# Shaping a minibinder against a TIGR04076 family protein

The starting design was a 65-residue helical minibinder with no confidently predicted position on its target, a TIGR04076 family protein from the Terrabacteria group. All structures and outcomes here were computed, not measured.

Target: MSRDFELYDLRVTVVAIEGRSVCGMEVGDYFELINSAHLKIPADKHFCIYALNSVLPFLAAKQRVLAENDWLERDSLMICPDPEERLIMKVERVAKRTMDSDELT

Starting design: HPRRSIHELLKRQIRGMLELAKANAGNPRFRRYLVSVIREMVEQVERHYPGFDEEFLRAVRAEIA

Predicted starting complex, target first:
């Protein structure tokens, strides 16, 4: 008698750099959060850990279907506050998976 | 060109973290983590964004105290 629920796989992509990237980031660079908890970055690429840290608190919430009026349901833009970087990122849902509520990944 | 001001994005993101902390009041370890992230972000905003809404930042600090 397990209860299924849905989680999204996410992709976080740099969409603007209004400062100078000191971490070597470029527009189009991304990471993915796959299968609930797996961080995946394309081969031979990196993602700035400070940019990652700025979006981490929202990823668990964005993985789920949210109330229609929740800003995270409708708005995908995030910003790293470091003025040297000034990275603007978008968090997109790229796939949906059905999970068992008793499963940990 | 600019879609949304950086100040608006920063406020929206800080408000989102506050709401997440409230929603997780029953998870003290996660709430402490969120508070530490909020505090760091407020400090970064104070340091790097002159003319930012000081009343907003003061209210945030009071809420996470």
């Amino acid at each position: 008698m397990s209860r299924d629920f849905e989680l999204y796989d996410l992709r976080v992509t740099v969409v603007a750099i209004e400062g100078r990237s000191v971490c070597g980031m470029e527009v189009g660079d991304y990471f993915e959060l796959i299968n609930s908890a797996h961080l995946k970055i394309p081969a031979d690429k990196h993602f700035c850990i400070y940019a990652l840290n700025s979006v981490l608190p929202f990823l668990a919430a964005k993985q789920r279907v949210l109330a229609e009026n929740d800003w995270l349901e409708r708005d995908s833009l995030m910003i790293c506050p470091d003025p040297e970087e000034r990275l603007i990122m978008k968090v997109e849902r790229v796939a949906k998976r059905t999970m068992d509520s008793d499963e940990l990944t | 060109h600019p879609r949304r001001s950086i100040h608006e994005l920063l406020k929206r993101q800080i408000r989102g973290m506050l709401e997440l902390a409230k929603a997780n009041a029953g998870n003290p370890r996660f709430r402490r983590y969120l508070v530490s992230v909020i505090r760091e972000m407020v400090e970064q905003v104070e340091r790097h964004y002159p003319g930012f809404d000081e009343e907003f930042l003061r209210a945030v600090r009071a809420e996470i105290a």

Each candidate was built from the best design so far, the incumbent, and compared with it. All changes were to the binder.

Candidate 1. Tyrosine in place of Gln13 and valine in place of Met17, both in the first helix, were computed to be unfavorable. Neither version settled on the target, so no contacts could explain the loss. The start remained the incumbent.

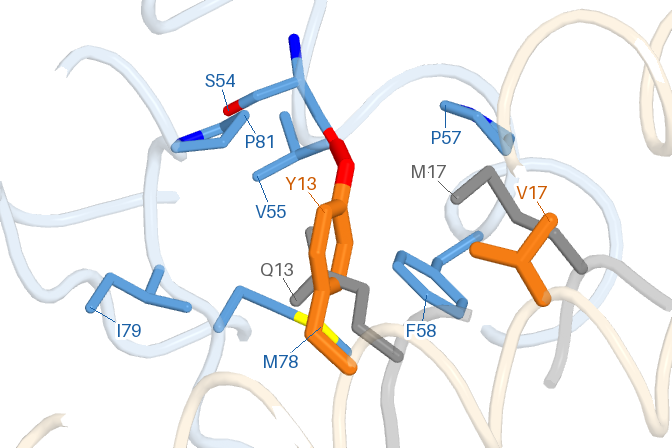
Tyrosine at 13 and valine at 17 near target Phe58 and Met78, with old side chains gray, new ones orange and target residues blue. In every panel, a dashed line is a polar contact in that particular model; the description keeps to bonds found in a majority of the models.

Candidate 2. Threonine in place of Ile6, isoleucine in place of Leu10 and leucine in place of Tyr33 were also computed to be unfavorable. The binder's position stayed uncertain, leaving the cause unclear, and all three were dropped.

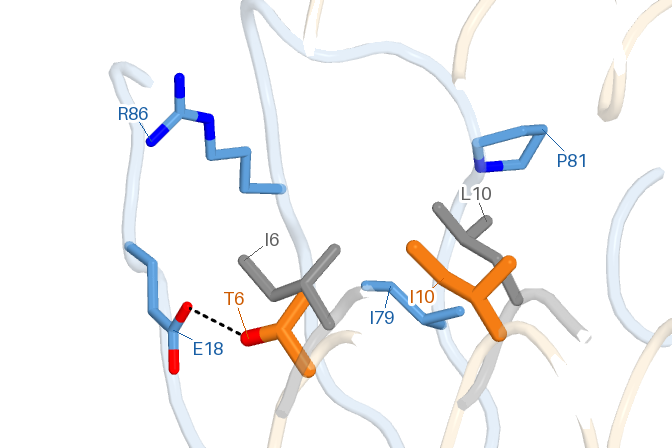
Threonine at 6 and isoleucine at 10, with target Glu18, Ile79, Pro81 and Arg86.

Candidate 3. Methionine in place of Leu10, tyrosine in place of Met41 and glycine in place of His48 were computed to be strongly favorable, and became part of the incumbent. The binder now docked convincingly. From the first helix, Met10 lay against the target's Ile79. From the second, Tyr41 rested on the target's Pro81 and hydrogen-bonded to the Ile79 backbone, while Gly48 grazed Pro83. Tyrosine suits such a spot, with a ring to cover proline and a hydroxyl to reach the backbone, though the gain belonged to the trio.

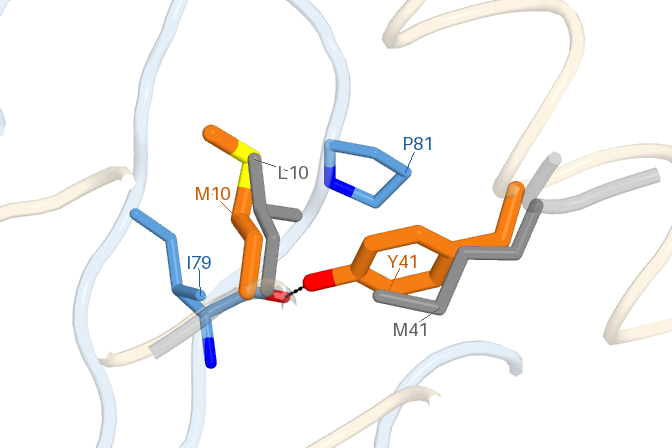
Methionine at 10 and tyrosine at 41, with target Ile79 and Pro81.

Candidate 4. Serine in place of His1 and glutamine in place of Glu40 were computed to be favorable, and both were kept. Neither original residue had held a steady contact. Ser1 still had none, but Gln40 brushed the target's Asn53, and the binder's Val37 gained packing against target Pro57. A neutral amide may fit this edge better than an acid.

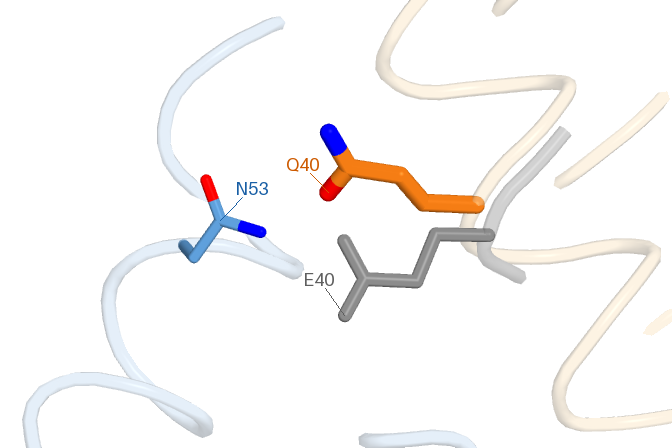
Glutamine at 40 beside target Asn53.

Candidate 5. With lysine in place of Arg12 and arginine in place of Gln44, the computed result was essentially neutral, so the incumbent stayed. Lysine reproduced arginine's contacts with the target: packing on Trp71 and Asp75, a salt bridge to Asp75 and a hydrogen bond to the Leu77 backbone. Arg44 kept glutamine's contact with target Pro81 and added a salt bridge to Asp82, without evident net benefit.

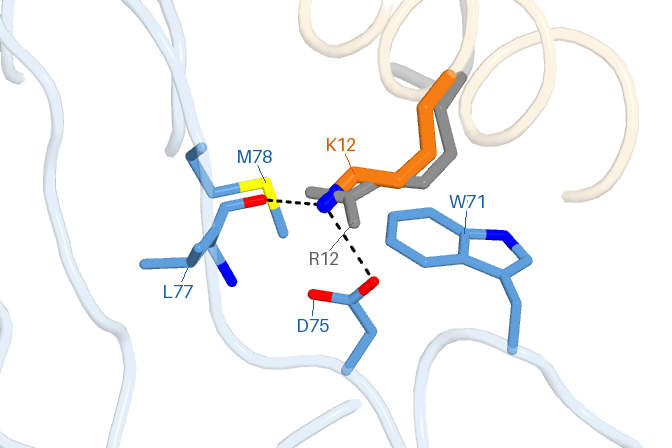
Lysine at 12 with target Trp71, Asp75, Leu77 and Met78.

Candidate 6. Isoleucine in place of Leu9, again with arginine in place of Gln44, was computed to be unfavorable and was set aside. Leu9 had only skimmed the target's Ile79 and Ile88; isoleucine pressed on Met78 and Ile79, and Arg44 again paired with Asp82. However, the binder's Tyr33 and Val37 lost their packing on target Pro57, suggesting that local gains came at a cost across the interface.

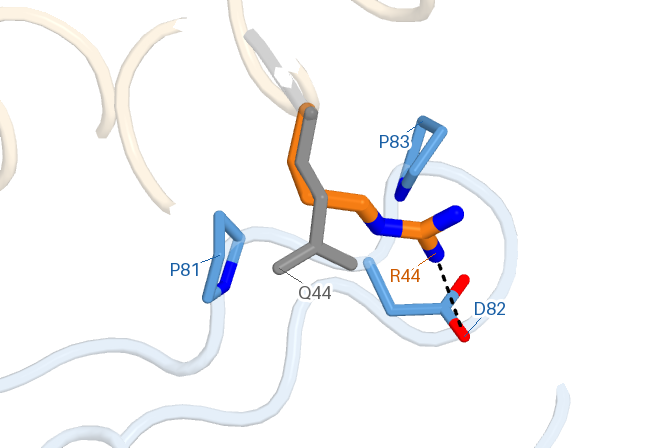
Arginine at 44 with target Pro81, Asp82 and Pro83.

Candidate 7. Tyrosine in place of Met17 and tryptophan in place of Leu20 were computed to be strongly unfavorable. Both original side chains had covered the target's Pro57 and Phe58. With two bulky rings there, the binder had no reliable placement, perhaps because the patch lacked room. The pair was discarded.

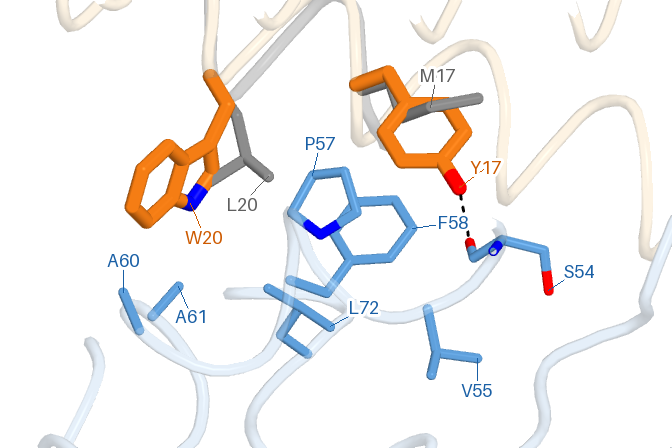
Tyrosine at 17 and tryptophan at 20 near target Pro57 and Phe58.

Candidate 8. Phenylalanine in place of Arg12 and tryptophan in place of Gln13 were likewise computed to be strongly unfavorable, and the incumbent stood. Confidence in the docking vanished. Besides removing Arg12's salt bridge, the pair removed a glutamine that had hydrogen-bonded to the target backbone at Ser54 and Ile79 while nestling against Phe58 and Met78. Tryptophan probably could not reproduce that compact, two-way link.

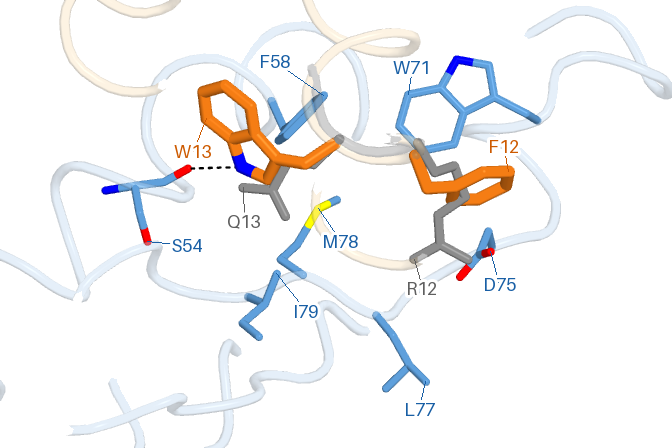
Phenylalanine at 12 and tryptophan at 13, with target Ser54, Trp71, Asp75 and Ile79.

Candidate 9. Histidine in place of Ser1, valine in place of Ile6 and methionine in place of Tyr41 were computed to be strongly unfavorable, and none was retained. Position 1 stayed free of steady contacts, and valine met the same target residues as isoleucine: Glu18, Ile79 and Arg86. Methionine still covered target Pro81 but could not make tyrosine's hydrogen bond to the Ile79 backbone, the likeliest source of the loss.

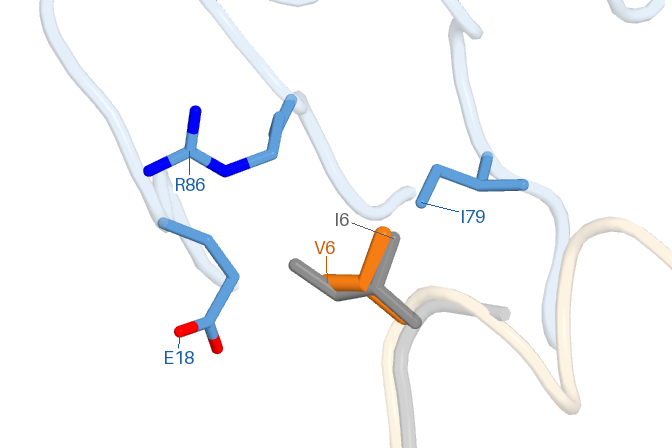
Valine at 6 with target Glu18, Ile79 and Arg86.

Candidate 10. The pairing of glutamate in place of Arg4 and aspartate in place of Gln13 was computed to be strongly unfavorable and went no further. No dependable arrangement remained. Arg4, in the opening loop, had formed a salt bridge with the target's Asp75, which glutamate would repel. Aspartate is shorter than glutamine and lacks its hydrogen-bond donor, so either change could have hurt.

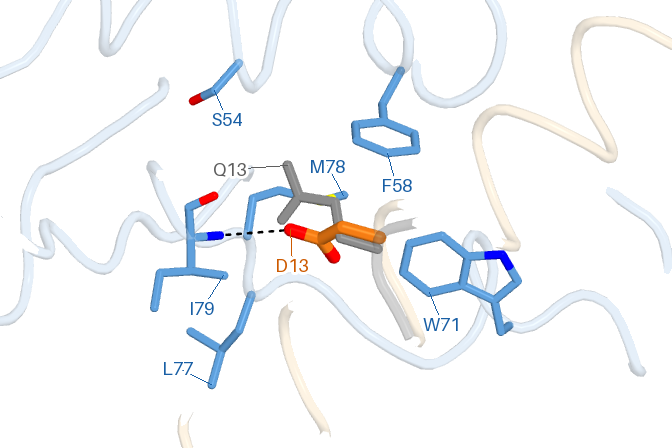
Aspartate at 13 with target Ser54, Phe58, Met78 and Ile79.

Candidate 11. Histidine in place of Arg12 and alanine in place of Val37 were computed to be favorable, giving a new incumbent. Histidine surrendered arginine's bonds to target Asp75 and Leu77 and only grazed Trp71, while alanine loosened the contact with target Pro57. The binder's Leu9 packed onto target Ile79 and Ile88, but it had done so in candidates 5 and 9 too, so the contacts did not fully explain the gain.

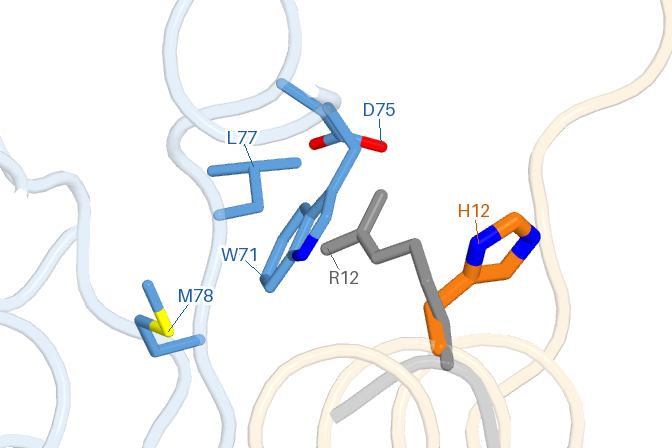
Histidine at 12 with target Trp71, Asp75, Leu77 and Met78.

Candidate 12. Asparagine in place of Glu19 and phenylalanine in place of Arg29 were computed to be about neutral. Neither helical position engaged the target steadily before or after, which fitted the result, and the incumbent was unchanged.

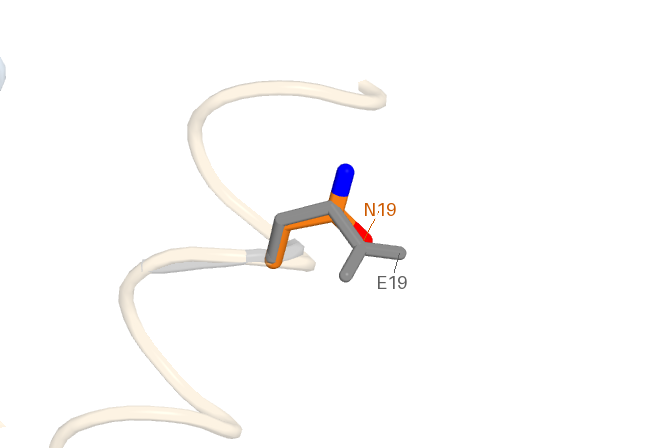
Asparagine at 19, with no target residue near enough to draw.

Candidate 13. Valine in place of Leu20 and leucine in place of Phe30 were computed to be unfavorable and were dropped. Leu20 had sat firmly on the target's Phe58, whereas the shorter valine only skimmed it and its neighbors. Position 30 lost a faint contact with target Pro57, and the binder's Leu9 lost its packing on target Ile79. The smaller side chains probably left the hydrophobic surface less well covered.

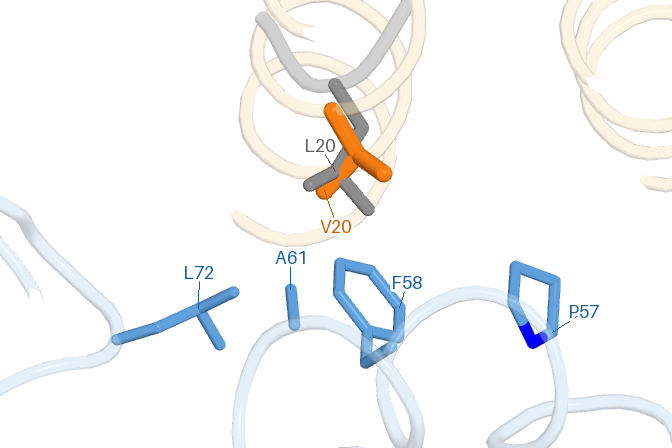
Valine at 20 with target Pro57, Phe58, Ala61 and Leu72.

Candidate 14. Leucine in place of Arg3 and asparagine in place of Tyr49, both in loops, were computed to be unfavorable, leaving the incumbent in place. Arg3's light touch on target Glu18 disappeared. Tyr49 had packed against the target's Pro81, Pro83 and Arg86 and hydrogen-bonded to the backbone of Pro81 and Asp82. Asparagine bonded to Pro81 and Arg86, and the binder's Gly48 backbone also reached Arg86, but these links apparently could not replace the ring's packing.

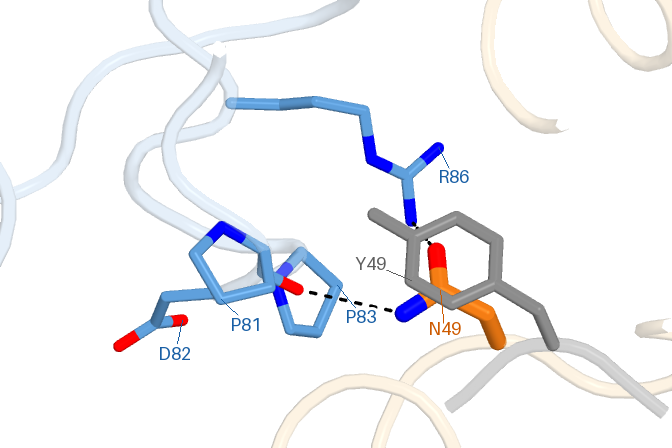
Asparagine at 49 with target Pro81, Asp82, Pro83 and Arg86.

Candidate 15. Asparagine in place of Arg4 and aspartate in place of Leu34 were computed to be strongly unfavorable, and were rejected. The salt bridge to target Asp75 and leucine's packing on target Pro57 both disappeared, with nothing steady replacing them. An acid is a poor partner for proline's nonpolar ring, although the two losses could not be separated.

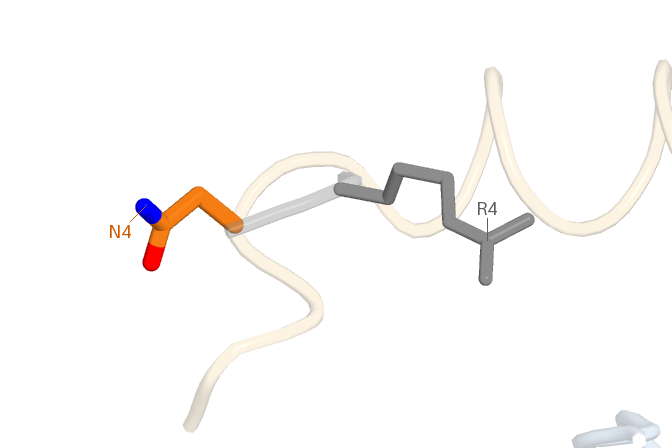
Asparagine at 4, with the old binder overlaid on the new pose and no target residue within drawing range.

Candidate 16. Methionine in place of Tyr33 and arginine in place of Gln40 were computed to be strongly unfavorable, so the incumbent held. Tyr33's packing on target Pro57 was lost, as was that of the binder's Met17, although its Ala37 gained contact there. Gln40 had by now formed a hydrogen bond with target Asn53, which arginine merely brushed. Both changes plausibly loosened the second helix's hold.

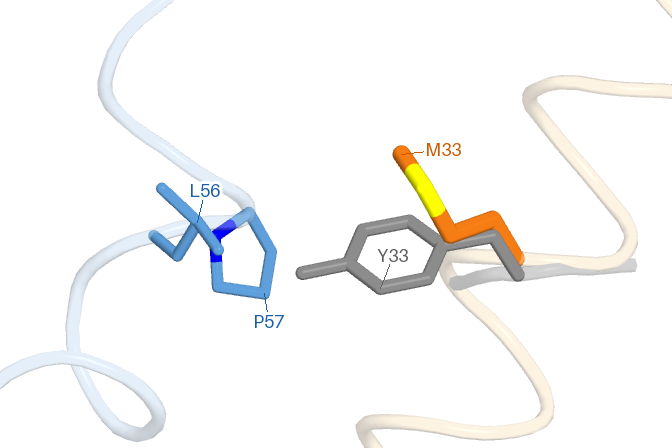
Methionine at 33 with target Leu56 and Pro57.

Candidate 17. Aspartate in place of His12 and alanine in place of Arg32 were computed to be favorable, and both were kept. Position 12 traded a faint contact with target Trp71 for a negative charge near target Asp75, normally a liability. Position 32 had no steady contact either way. The contacts offered no explanation for this gain.

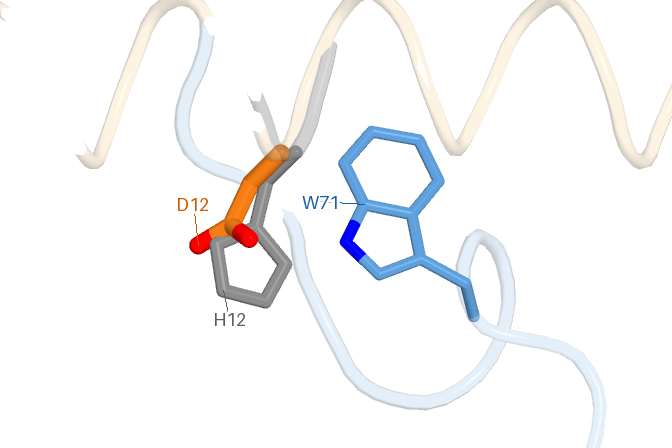
Aspartate at 12 with target Trp71.

Candidate 17 was the best design overall, computed to be far more favorable than the start, with a confidently predicted interface.

Final design: SPRRSIHELMKDQIRGMLELAKANAGNPRFRAYLVSAIRQYVEQVERGYPGFDEEFLRAVRAEIA

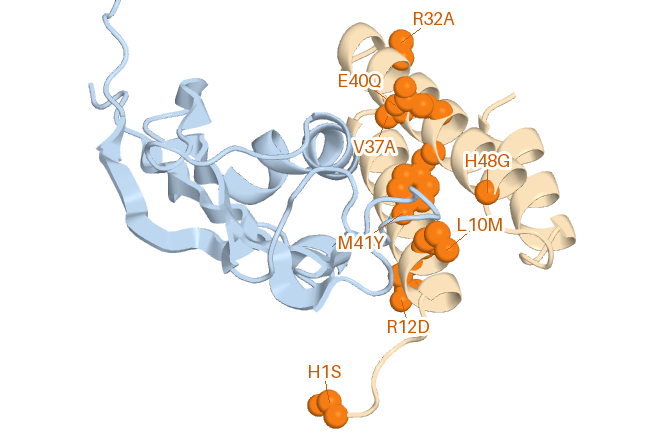
The final complex, with the target pale blue, the binder pale orange and side chains that differ from the start as orange spheres.

The predictions favor a binder that covers two hydrophobic areas of this target and hydrogen-bonds to its exposed backbone. Around the target's Ile79, they favor the nonpolar Ile6, Leu9 and Met10. Over its Pro57 and Phe58, they favor medium-sized hydrophobic side chains at binder positions 17, 20 and 34, plus the ring of Tyr33.

The binder's Gln13 links the target backbone at Ser54 and Ile79, while its Tyr41 and Tyr49 combine backbone bonds with packing on target Pro81, which its Gln44 also covers. At the edges, the binder's Arg4 pairs with target Asp75 and its Gln40 with target Asn53. Position 12 did not need a positive charge.

Because changes came in groups, individual preferences remain inferences. The predictions argue against large rings at 17 and 20 together, shrinking Leu20, putting an acid at 34, or replacing Arg4, Gln13 or the three contacting tyrosines. An extra salt bridge did not, by its presence, make a better computed design.